# Tuning a minibinder against a cyanobacterial peptidase C39-like protein

The target is a peptidase C39-like domain-containing protein from Cyanobacteriota.

Target sequence: MSKILDYVPQPDAHTCQSACIAKVLGTTNVAEIRSALNSIGTPGDPHVMGDYLKSRVKSYKFLESGSLIDAKEAIDDGCVVITHGWFTQSGHVICLIGHEPDSRTLSYRFIVDDPWEEFNFPDARYIPGRSGDNVRYSSYGVYAYCVASSSYEHAAQIYAQGQLMSSEKGAWLHIIKN

Starting binder: RKFASADELRDYFADYLQKNGHAEYAEVLRGFTPERLAAAGIDAAKDDENTSFKKVRDLLLETMQ

Folding the sequences together gives this model.
């Protein structure tokens, strides 16, 4: 049976990676995970996260440069995908857990557990007090923030320009079954 | 990325639409000839994937209003 929790919020501003890991491990012990990551290296570094995860889940695969197609296919295969994006100046970590059609764009939205709050792509900032539990992030937003950008400001520009290249590689994808 | 031909472009976006829950649009797109796509201004050799998708989307929305 899956041990993956429905939602694990981050308890403070620097534990997004630890909360996403806690979710897929089936625990709420975010602080313990943060401490363990710190003993390996920088907690948000994808290789530090991978070193911690790979022996603690049933299946772990890391893509150094994945696409939205890679993420969507992993979800279709029953995986949860942890990815990184420029949702903040220092970067942020979120869980991609599903997807649904988006008739406005003839594309789709990811179903996301964002451990901080819900991000508003038109305004390029978080909605204060809005839970990040099971939020819908447009494929255009995930592309801009997780695949194509090199900074917070660059991500906002890509989104505002309406760019979407689903086959473009660029995202760090932790592909997990547990 | 750019596509090698109008046929490759059409098949890629039809598959994309199919897989993303837009099967009715995918079926209409599969029925377009390369000549129809060119008439709509779709240029596989010139346009990148983003520009191509915008043009395909506009064509489909106009066709299926």
């Amino acid at each position: 049976m899956s041990k993956i929790l429905d939602y694990v919020p981050q308890p403070d501003a620097h534990t997004c990676q630890s909360a996403c890991i806690a979710k897929v491990l089936g625990t709420t012990n975010v602080a313990e995970i943060r401490s363990a990551l710190n003993s390996i290296g920088t907690p948000g570094d994808p290789h530090v996260m991978g070193d911690y995860l790979k022996s603690r889940v049933k299946s772990y695969k890391f893509l150094e440069s994945g696409s939205l197609i890679d993420a969507k296919e992993a979800i279709d295969d029953g995986c949860v995908v942890i990815t990184h994006g420029w949702f903040t100046q220092s970067g942020h970590v979120i869980c991609l857990i599903g997807h649904e059609p988006d008739s406005r764009t003839l594309s789709y939205r990811f179903i996301v557990d964002d451990p901080w709050e819900e991000f508003n792509f038109p305004d390029a900032r978080y909605i204060p007090g809005r839970s990040g539990d099971n939020v819908r992030y447009s494929s255009y937003g995930v592309y801009a923030y997780c695949v194509a950008s090199s900074s917070y400001e660059h991500a906002a520009q890509i989104y505002a320009q309406g760019q979407l290249m689903s086959s473009e590689k660029g995202a760090w994808l932790h592909i997990i079954k547990n | 990325r750019k596509f090698a031909s109008a046929d490759e472009l059409r098949d890629y976006f039809a598959d994309y639409l199919q897989k993303n829950g837009h099967a009715e649009y995918a079926e209409v797109l599969r029925g377009f000839t390369p000549e129809r796509l060119a008439a709509a201004g779709i240029d596989a050799a010139k346009d990148d994937e983003n520009t191509s998708f915008k043009k395909v989307r506009d064509l489909l929305l106009e066709t299926m209003q």

Every structure and binding effect described here is a computer prediction, and none has been measured.

## Helix 4 and the target's Leu106

What happens when the starting binder takes L17M/R57F? It is expected to be a much weaker binder, and no reliable bound structure emerges. Originally, Leu17 in helix 1 and Arg57 in helix 4 both rest against the target's Leu106, and Arg57 also touches Thr105 and hydrogen-bonds to Tyr140. Phenylalanine cannot make that bond, and methionine is floppier than leucine. Either change could be responsible.

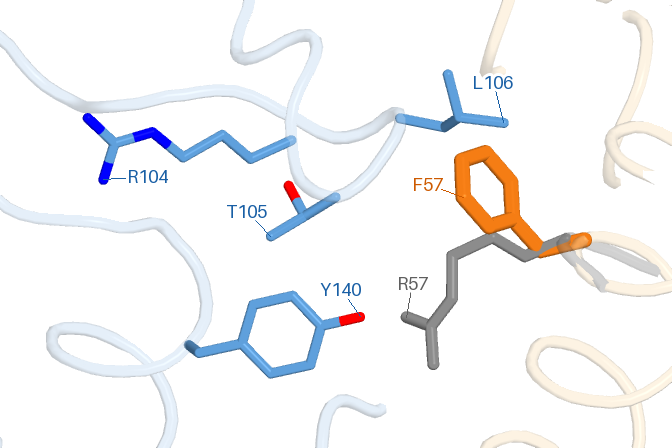
R57F, overlaid on the earlier design's pose, near Arg104, Thr105, Leu106 and Tyr140, with the old side chain in gray, the new one in orange and target residues in blue. Throughout, dashed lines are the polar contacts of just the one model drawn; the description keeps to bonds found in a majority of the models.

How does L61W fare? This design is expected to be a stronger binder and becomes the baseline. Near the end of helix 4, tryptophan keeps leucine's contact with the target's Leu106, while the binder's Arg57 gains a hydrogen bond to the backbone of target Thr105. The broad indole ring may cover Leu106 better and help settle the arginine one turn away.

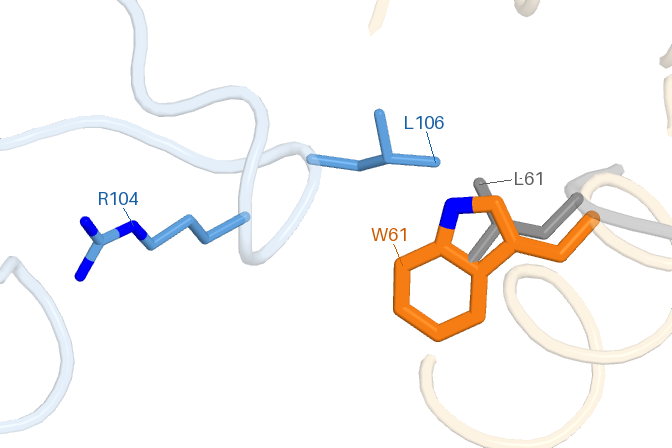
L61W beside the target's Arg104 and Leu106.

What about E49F/R57E on this baseline? Predicted binding is far weaker, with no dependable docking arrangement. Glu49, at the start of helix 4, normally lies against the target's Met165 and hydrogen-bonds to Ser166 and Ser167, which a phenyl ring cannot do. Glutamate at 57 reverses the charge and removes the donor groups that serve target Thr105 and Tyr140. Two polar attachments are disturbed at once, so their shares are unknown.

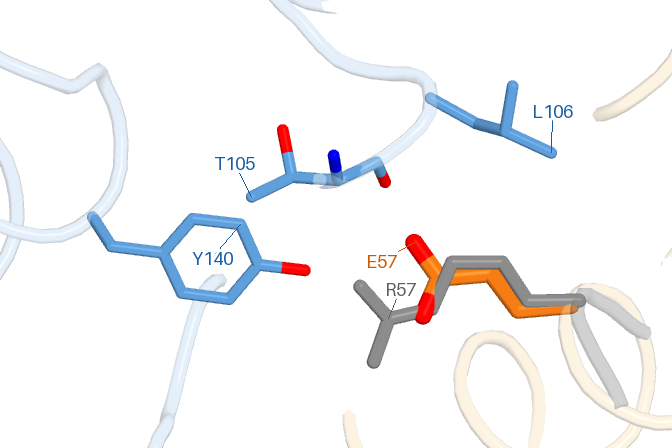
R57E, overlaid on the earlier pose, with the target's Thr105, Leu106 and Tyr140.

What does F53K do by itself? It is expected to make a much weaker binder. Phe53, on helix 4, presses against the target's Leu106, and with lysine there the complex can no longer be modelled with confidence. The likely cause is that a flexible, charged side chain replaces a flat, greasy one in a spot that needs nonpolar packing.

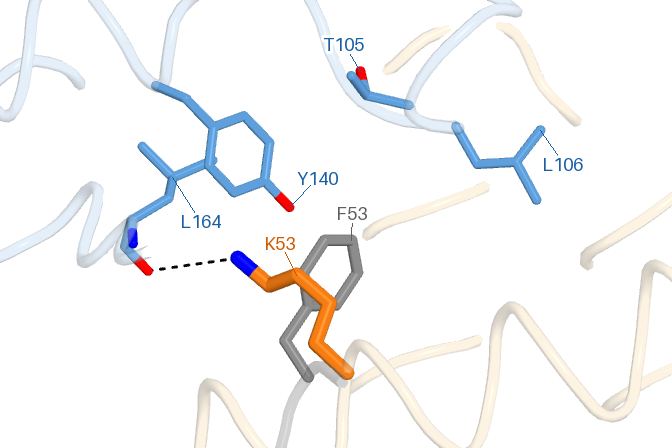
F53K among the target's Thr105, Leu106, Tyr140 and Leu164.

## The loop contacts on either side

Does N50D change anything? The design is expected to bind about as well as the baseline, and the mutation is set aside. On helix 4, aspartate keeps asparagine's contacts with the target's Gln163 and Met165 and its hydrogen bond to the Leu164 backbone. It adds some packing on Leu164, and the binder's Glu49 picks up a bond to the target's Ser167 backbone, without evident benefit. Both side chains are short hydrogen-bond acceptors, which probably makes them interchangeable here.

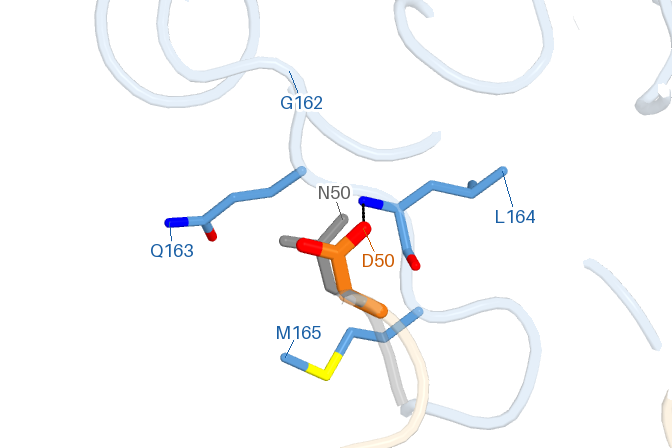
N50D along the target's Gly162, Gln163, Leu164 and Met165.

And H22F/N50L? A much weaker binder is expected, and its position on the target is uncertain. His22, in the loop after helix 1, touches the target's Pro101 and Leu106 and hydrogen-bonds to the Ser107 backbone. Asn50 bonds to the backbone of target Leu164. Neither replacement has a side chain capable of hydrogen bonding, and this pair alone cannot show which loss matters.

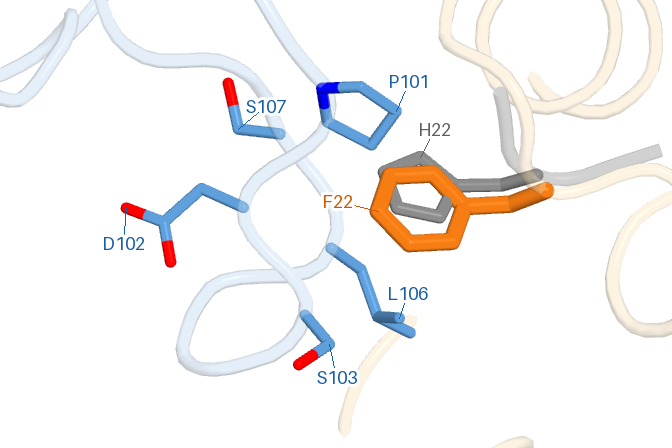
H22F near the target's Pro101, Asp102, Ser103, Leu106 and Ser107.

## Helices 1 and 4

Where does Y16M/R57Y leave the design? It is expected to bind far more weakly, with no trustworthy model of the complex. In the baseline, Tyr16 on helix 1 hydrogen-bonds to the target's Ser107 and Ser166, and methionine has no hydroxyl to continue that. Tyrosine at 57 does have one, but its rigid ring seems unlikely to reach both target Thr105 and Tyr140 as arginine does.

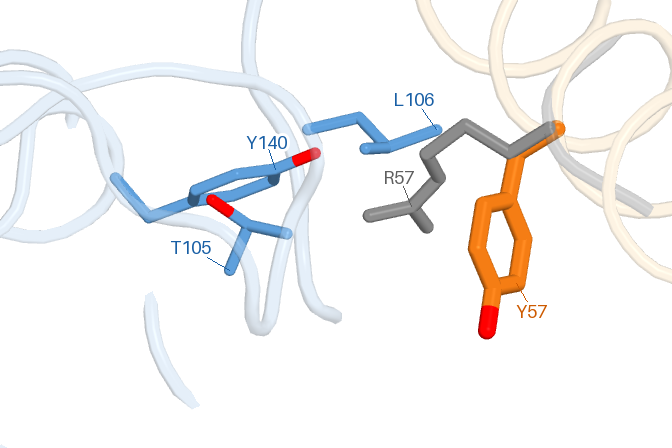
R57Y, overlaid on the earlier pose, beside the target's Thr105, Leu106 and Tyr140.

How about L17H/N20G, both in helix 1? Here the expectation is a much weaker binder that lacks a well-defined binding mode. Histidine puts a polar ring where Leu17 meets the target's Leu106. Glycine removes the Asn20 side chain, which hydrogen-bonds to target Lys72 and leans on Tyr108, and it also tends to loosen helices. Any of these effects could contribute.

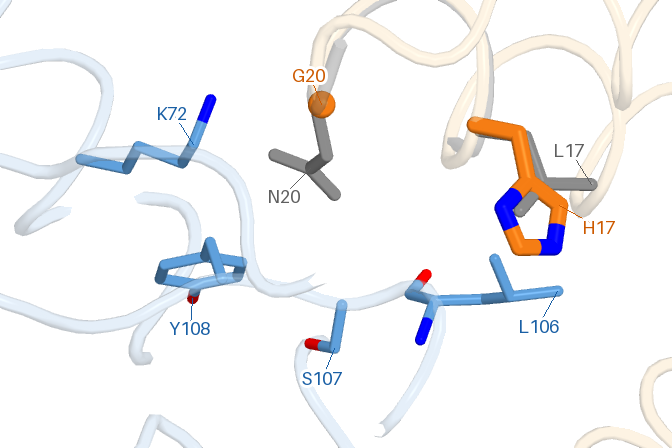
L17H/N20G, overlaid on the earlier pose, with the target's Lys72, Leu106, Ser107 and Tyr108.

What comes of N50L/R57H? Binding is predicted to weaken sharply, and the model finds no convincing placement. Leucine is close to asparagine in size but cannot accept a hydrogen bond from the target's Leu164 backbone. Histidine is shorter than arginine and usually neutral, so it probably cannot span target Thr105 and Tyr140. The two helix 4 changes cannot be judged separately.

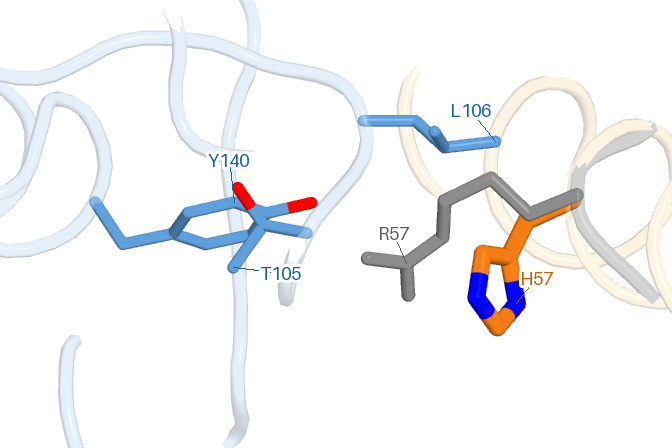
R57H, overlaid on the earlier pose, near the target's Thr105, Leu106 and Tyr140.

## The target's 101–108 and 162–167 stretches

What does H22F/R36K bring? The result is expected to be a much stronger binder, and both mutations enter the baseline. Phe22 gives up histidine's bond to the target's Ser107 backbone but spreads across Pro101, Asp102, Ser103 and Leu106. The binder's Asn20 gains a bond to the target's Leu106 backbone and contact with Ser107, while its Tyr16 shifts its packing from target Ser107 to Ser166.

Position 36, in helix 3, has no lasting target contact as arginine or lysine. The wider coverage by Phe22 is therefore the likelier explanation, although it is not tested alone. This also casts suspicion on Leu50 in the earlier H22F/N50L design.

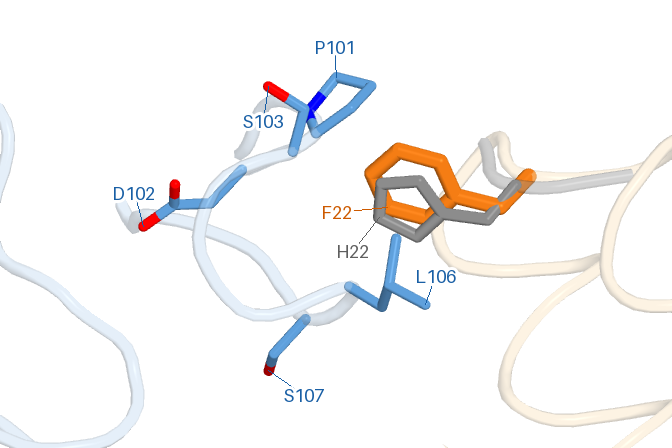
H22F with the target's Pro101, Asp102, Ser103, Leu106 and Ser107.

What is the effect of E49D? Though only one carbon shorter, this variant is expected to be a far weaker binder. Glu49 packs against the target's Met165 and hydrogen-bonds to the backbones of Ser166 and Ser167 and to the Ser167 side chain. Aspartate makes none of those bonds and only grazes Met165. The charge is unchanged, so reach appears to be what counts.

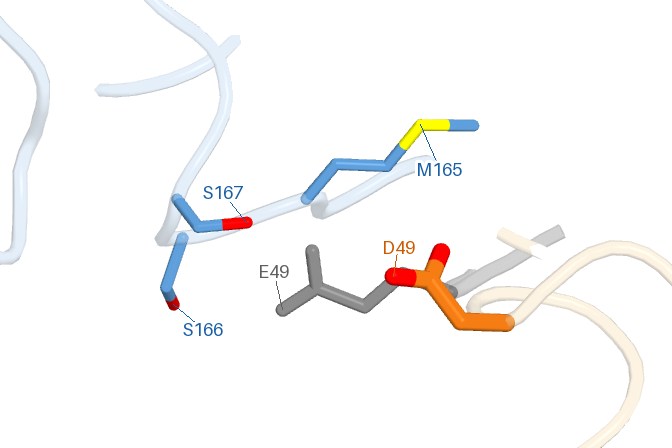
E49D beside the target's Met165, Ser166 and Ser167.

How does Y16I/R57T compare with the baseline? It is expected to be a weaker binder. Ile16 touches the target's Ile69, but loses tyrosine's bonds to Ser107 and Ser166 and its packing on Tyr108. Thr57 still meets target Leu106 but no longer reaches Thr105 or Tyr140. Both positions keep some nonpolar contact while shedding their hydrogen bonds, a plausible reason for the decline.

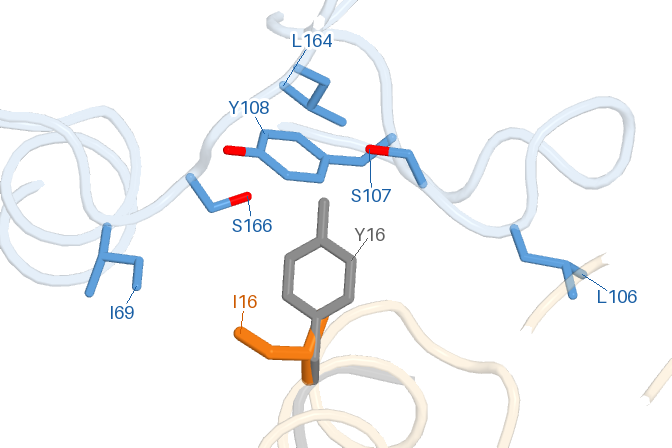
Y16I among the target's Ile69, Leu106, Ser107, Tyr108, Leu164 and Ser166.

And if the mutation is F53M? Weaker binding is predicted. Methionine packs on the target's Leu164 instead of Leu106, and the effects extend to helix 1: the binder's Tyr16 lets go of target Ser166, and its Asn20 loses the bond to the Leu106 backbone. A new contact between binder Phe22 and target Ser107 does not compensate. Together with F53K, this suggests that nonpolar character helps, but that the ring's shape matters too.

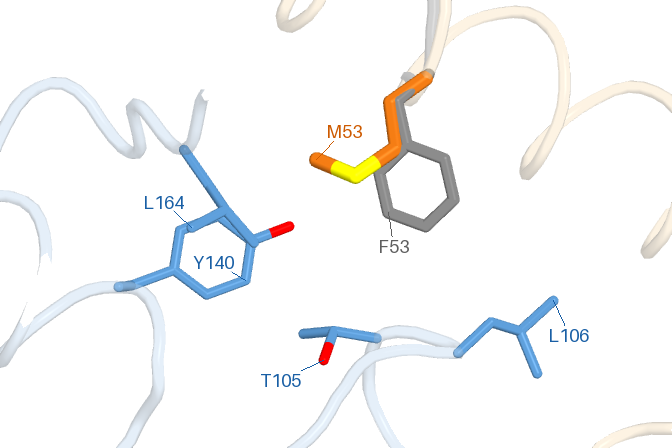
F53M near the target's Thr105, Leu106, Tyr140 and Leu164.

What follows from E49S? This design is expected to be a weaker binder than the baseline. Serine scarcely reaches the target's Met165 and makes none of glutamate's bonds to Ser166 and Ser167. Elsewhere, the binder's Tyr16 loses target Ser166 and its Asn20 loses the Leu106 backbone bond, while Tyr16 and Phe22 settle against target Ser107. Short reach again fits the result, though the contacts do not explain why serine costs less than aspartate.

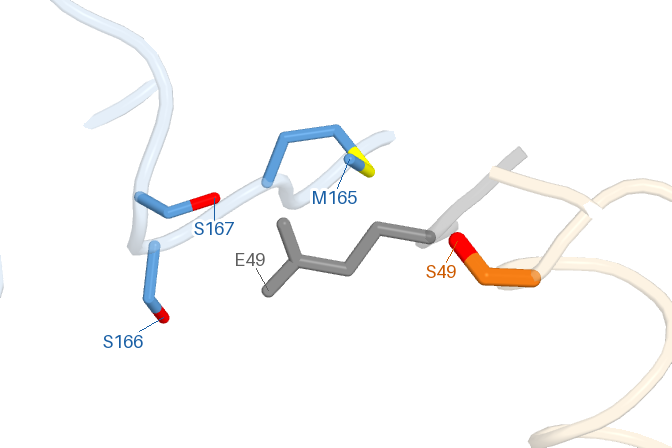
E49S with the target's Met165, Ser166 and Ser167.

## Around the target's Leu106 and Met165

What does Y25F/N50D do? The pair is expected to give a stronger binder, and both mutations join the baseline. Phe25, in helix 2, touches the target's Leu106 just as tyrosine does. Asp50 keeps the contacts with target Gln163 and Met165 and the bond to the Leu164 backbone. The binder's Tyr16 actually loses its bond to target Ser107, so the contacts do not explain the gain. Since N50D made little difference on an earlier baseline, removing a hydroxyl near greasy Leu106 may be what helps, but Y25F is not tested alone.

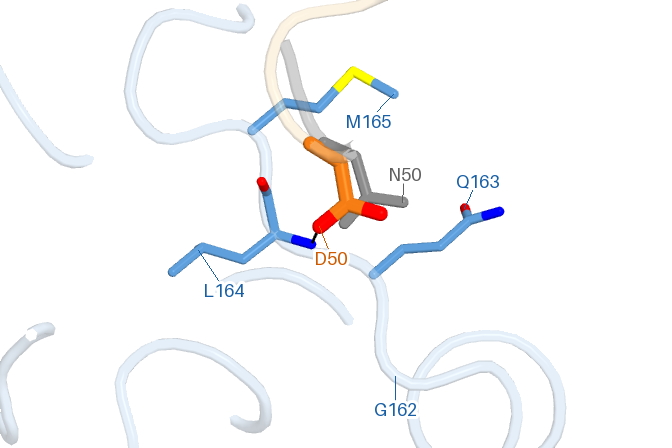
N50D beside the target's Gly162, Gln163, Leu164 and Met165.

How does Y16V/D50L turn out? It is expected to be a much weaker binder, and the modelled docking is unreliable. Valine lacks the ring and hydroxyl that Tyr16 uses on the target's Tyr108 and Ser166, while leucine cannot keep Asp50's bond to the target's Leu164 backbone. Every design with Leu50 drops steeply, which suggests a need for an acceptor there, though each carries a second mutation.

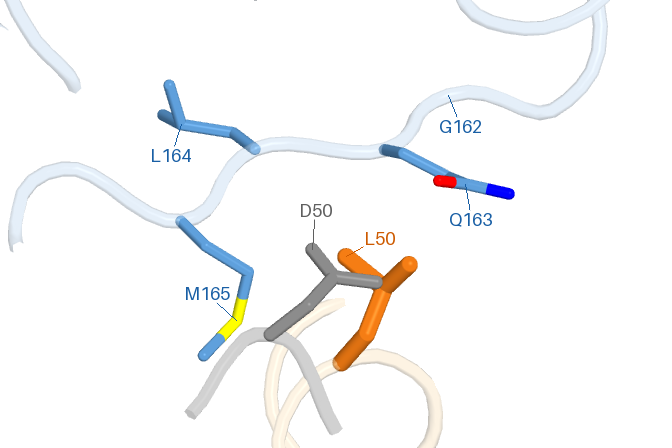
D50L along the target's Gly162, Gln163, Leu164 and Met165.

What happens with L17K/D48Y? Expected binding is far weaker, and no credible complex is found. Lysine brings a charge to where Leu17 packs on the target's Leu106. Asp48, in the loop just before helix 4, touches target Met165, and a bulky tyrosine may crowd that contact or disturb the start of the helix. Either could account for the loss.

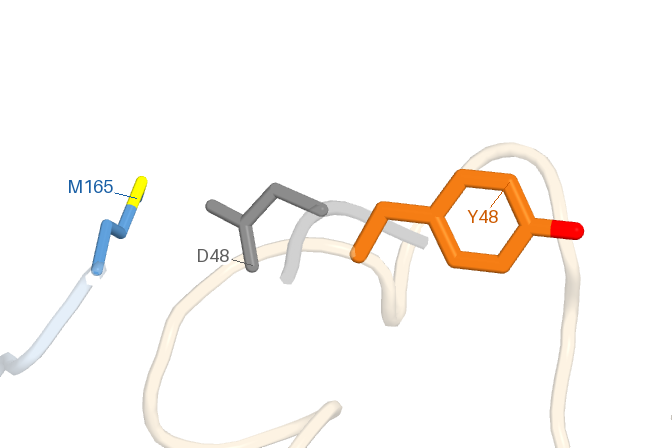
D48Y, overlaid on the earlier pose, next to the target's Met165.

## What this target wants

The best design carries H22F/Y25F/R36K/N50D/L61W. It is expected to be a much stronger binder than the starting sequence, and its interface is predicted with confidence.

Final binder: RKFASADELRDYFADYLQKNGFAEFAEVLRGFTPEKLAAAGIDAAKDDEDTSFKKVRDLLWETMQ

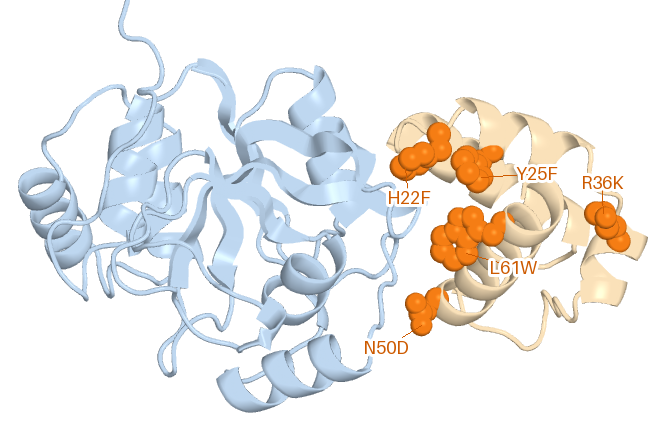
The final complex, with the target in pale blue, the binder in pale orange and side chains that differ from the start as orange spheres.

The predictions favor a nonpolar, largely aromatic cradle around the target's Leu106, built from the binder's Leu17, Phe22, Phe25, Phe53 and Trp61. Single mutations support tryptophan at 61 and phenylalanine at 53. Phe22, which also covers the target's 101–103 stretch, and Phe25 each draw their support from a double mutant.

Around that cradle, the predictions favor polar side chains of the right length. The binder's Glu49 reaches the target's Ser166 and Ser167, and either Asn or Asp at 50 bonds to the target's Leu164 backbone. Binder Arg57 links target Thr105 and Tyr140, binder Tyr16 meets target Tyr108 and Ser166, and binder Asn20 holds target Lys72 and the Leu106 backbone.

The clearest things to avoid are shortening Glu49 and swapping Phe53 for lysine or methionine. Designs that put leucine at 50 or replace Tyr16, Leu17, Asn20, Asp48 or Arg57 are also predicted to bind more weakly, but those changes always come in pairs, so their individual costs remain uncertain.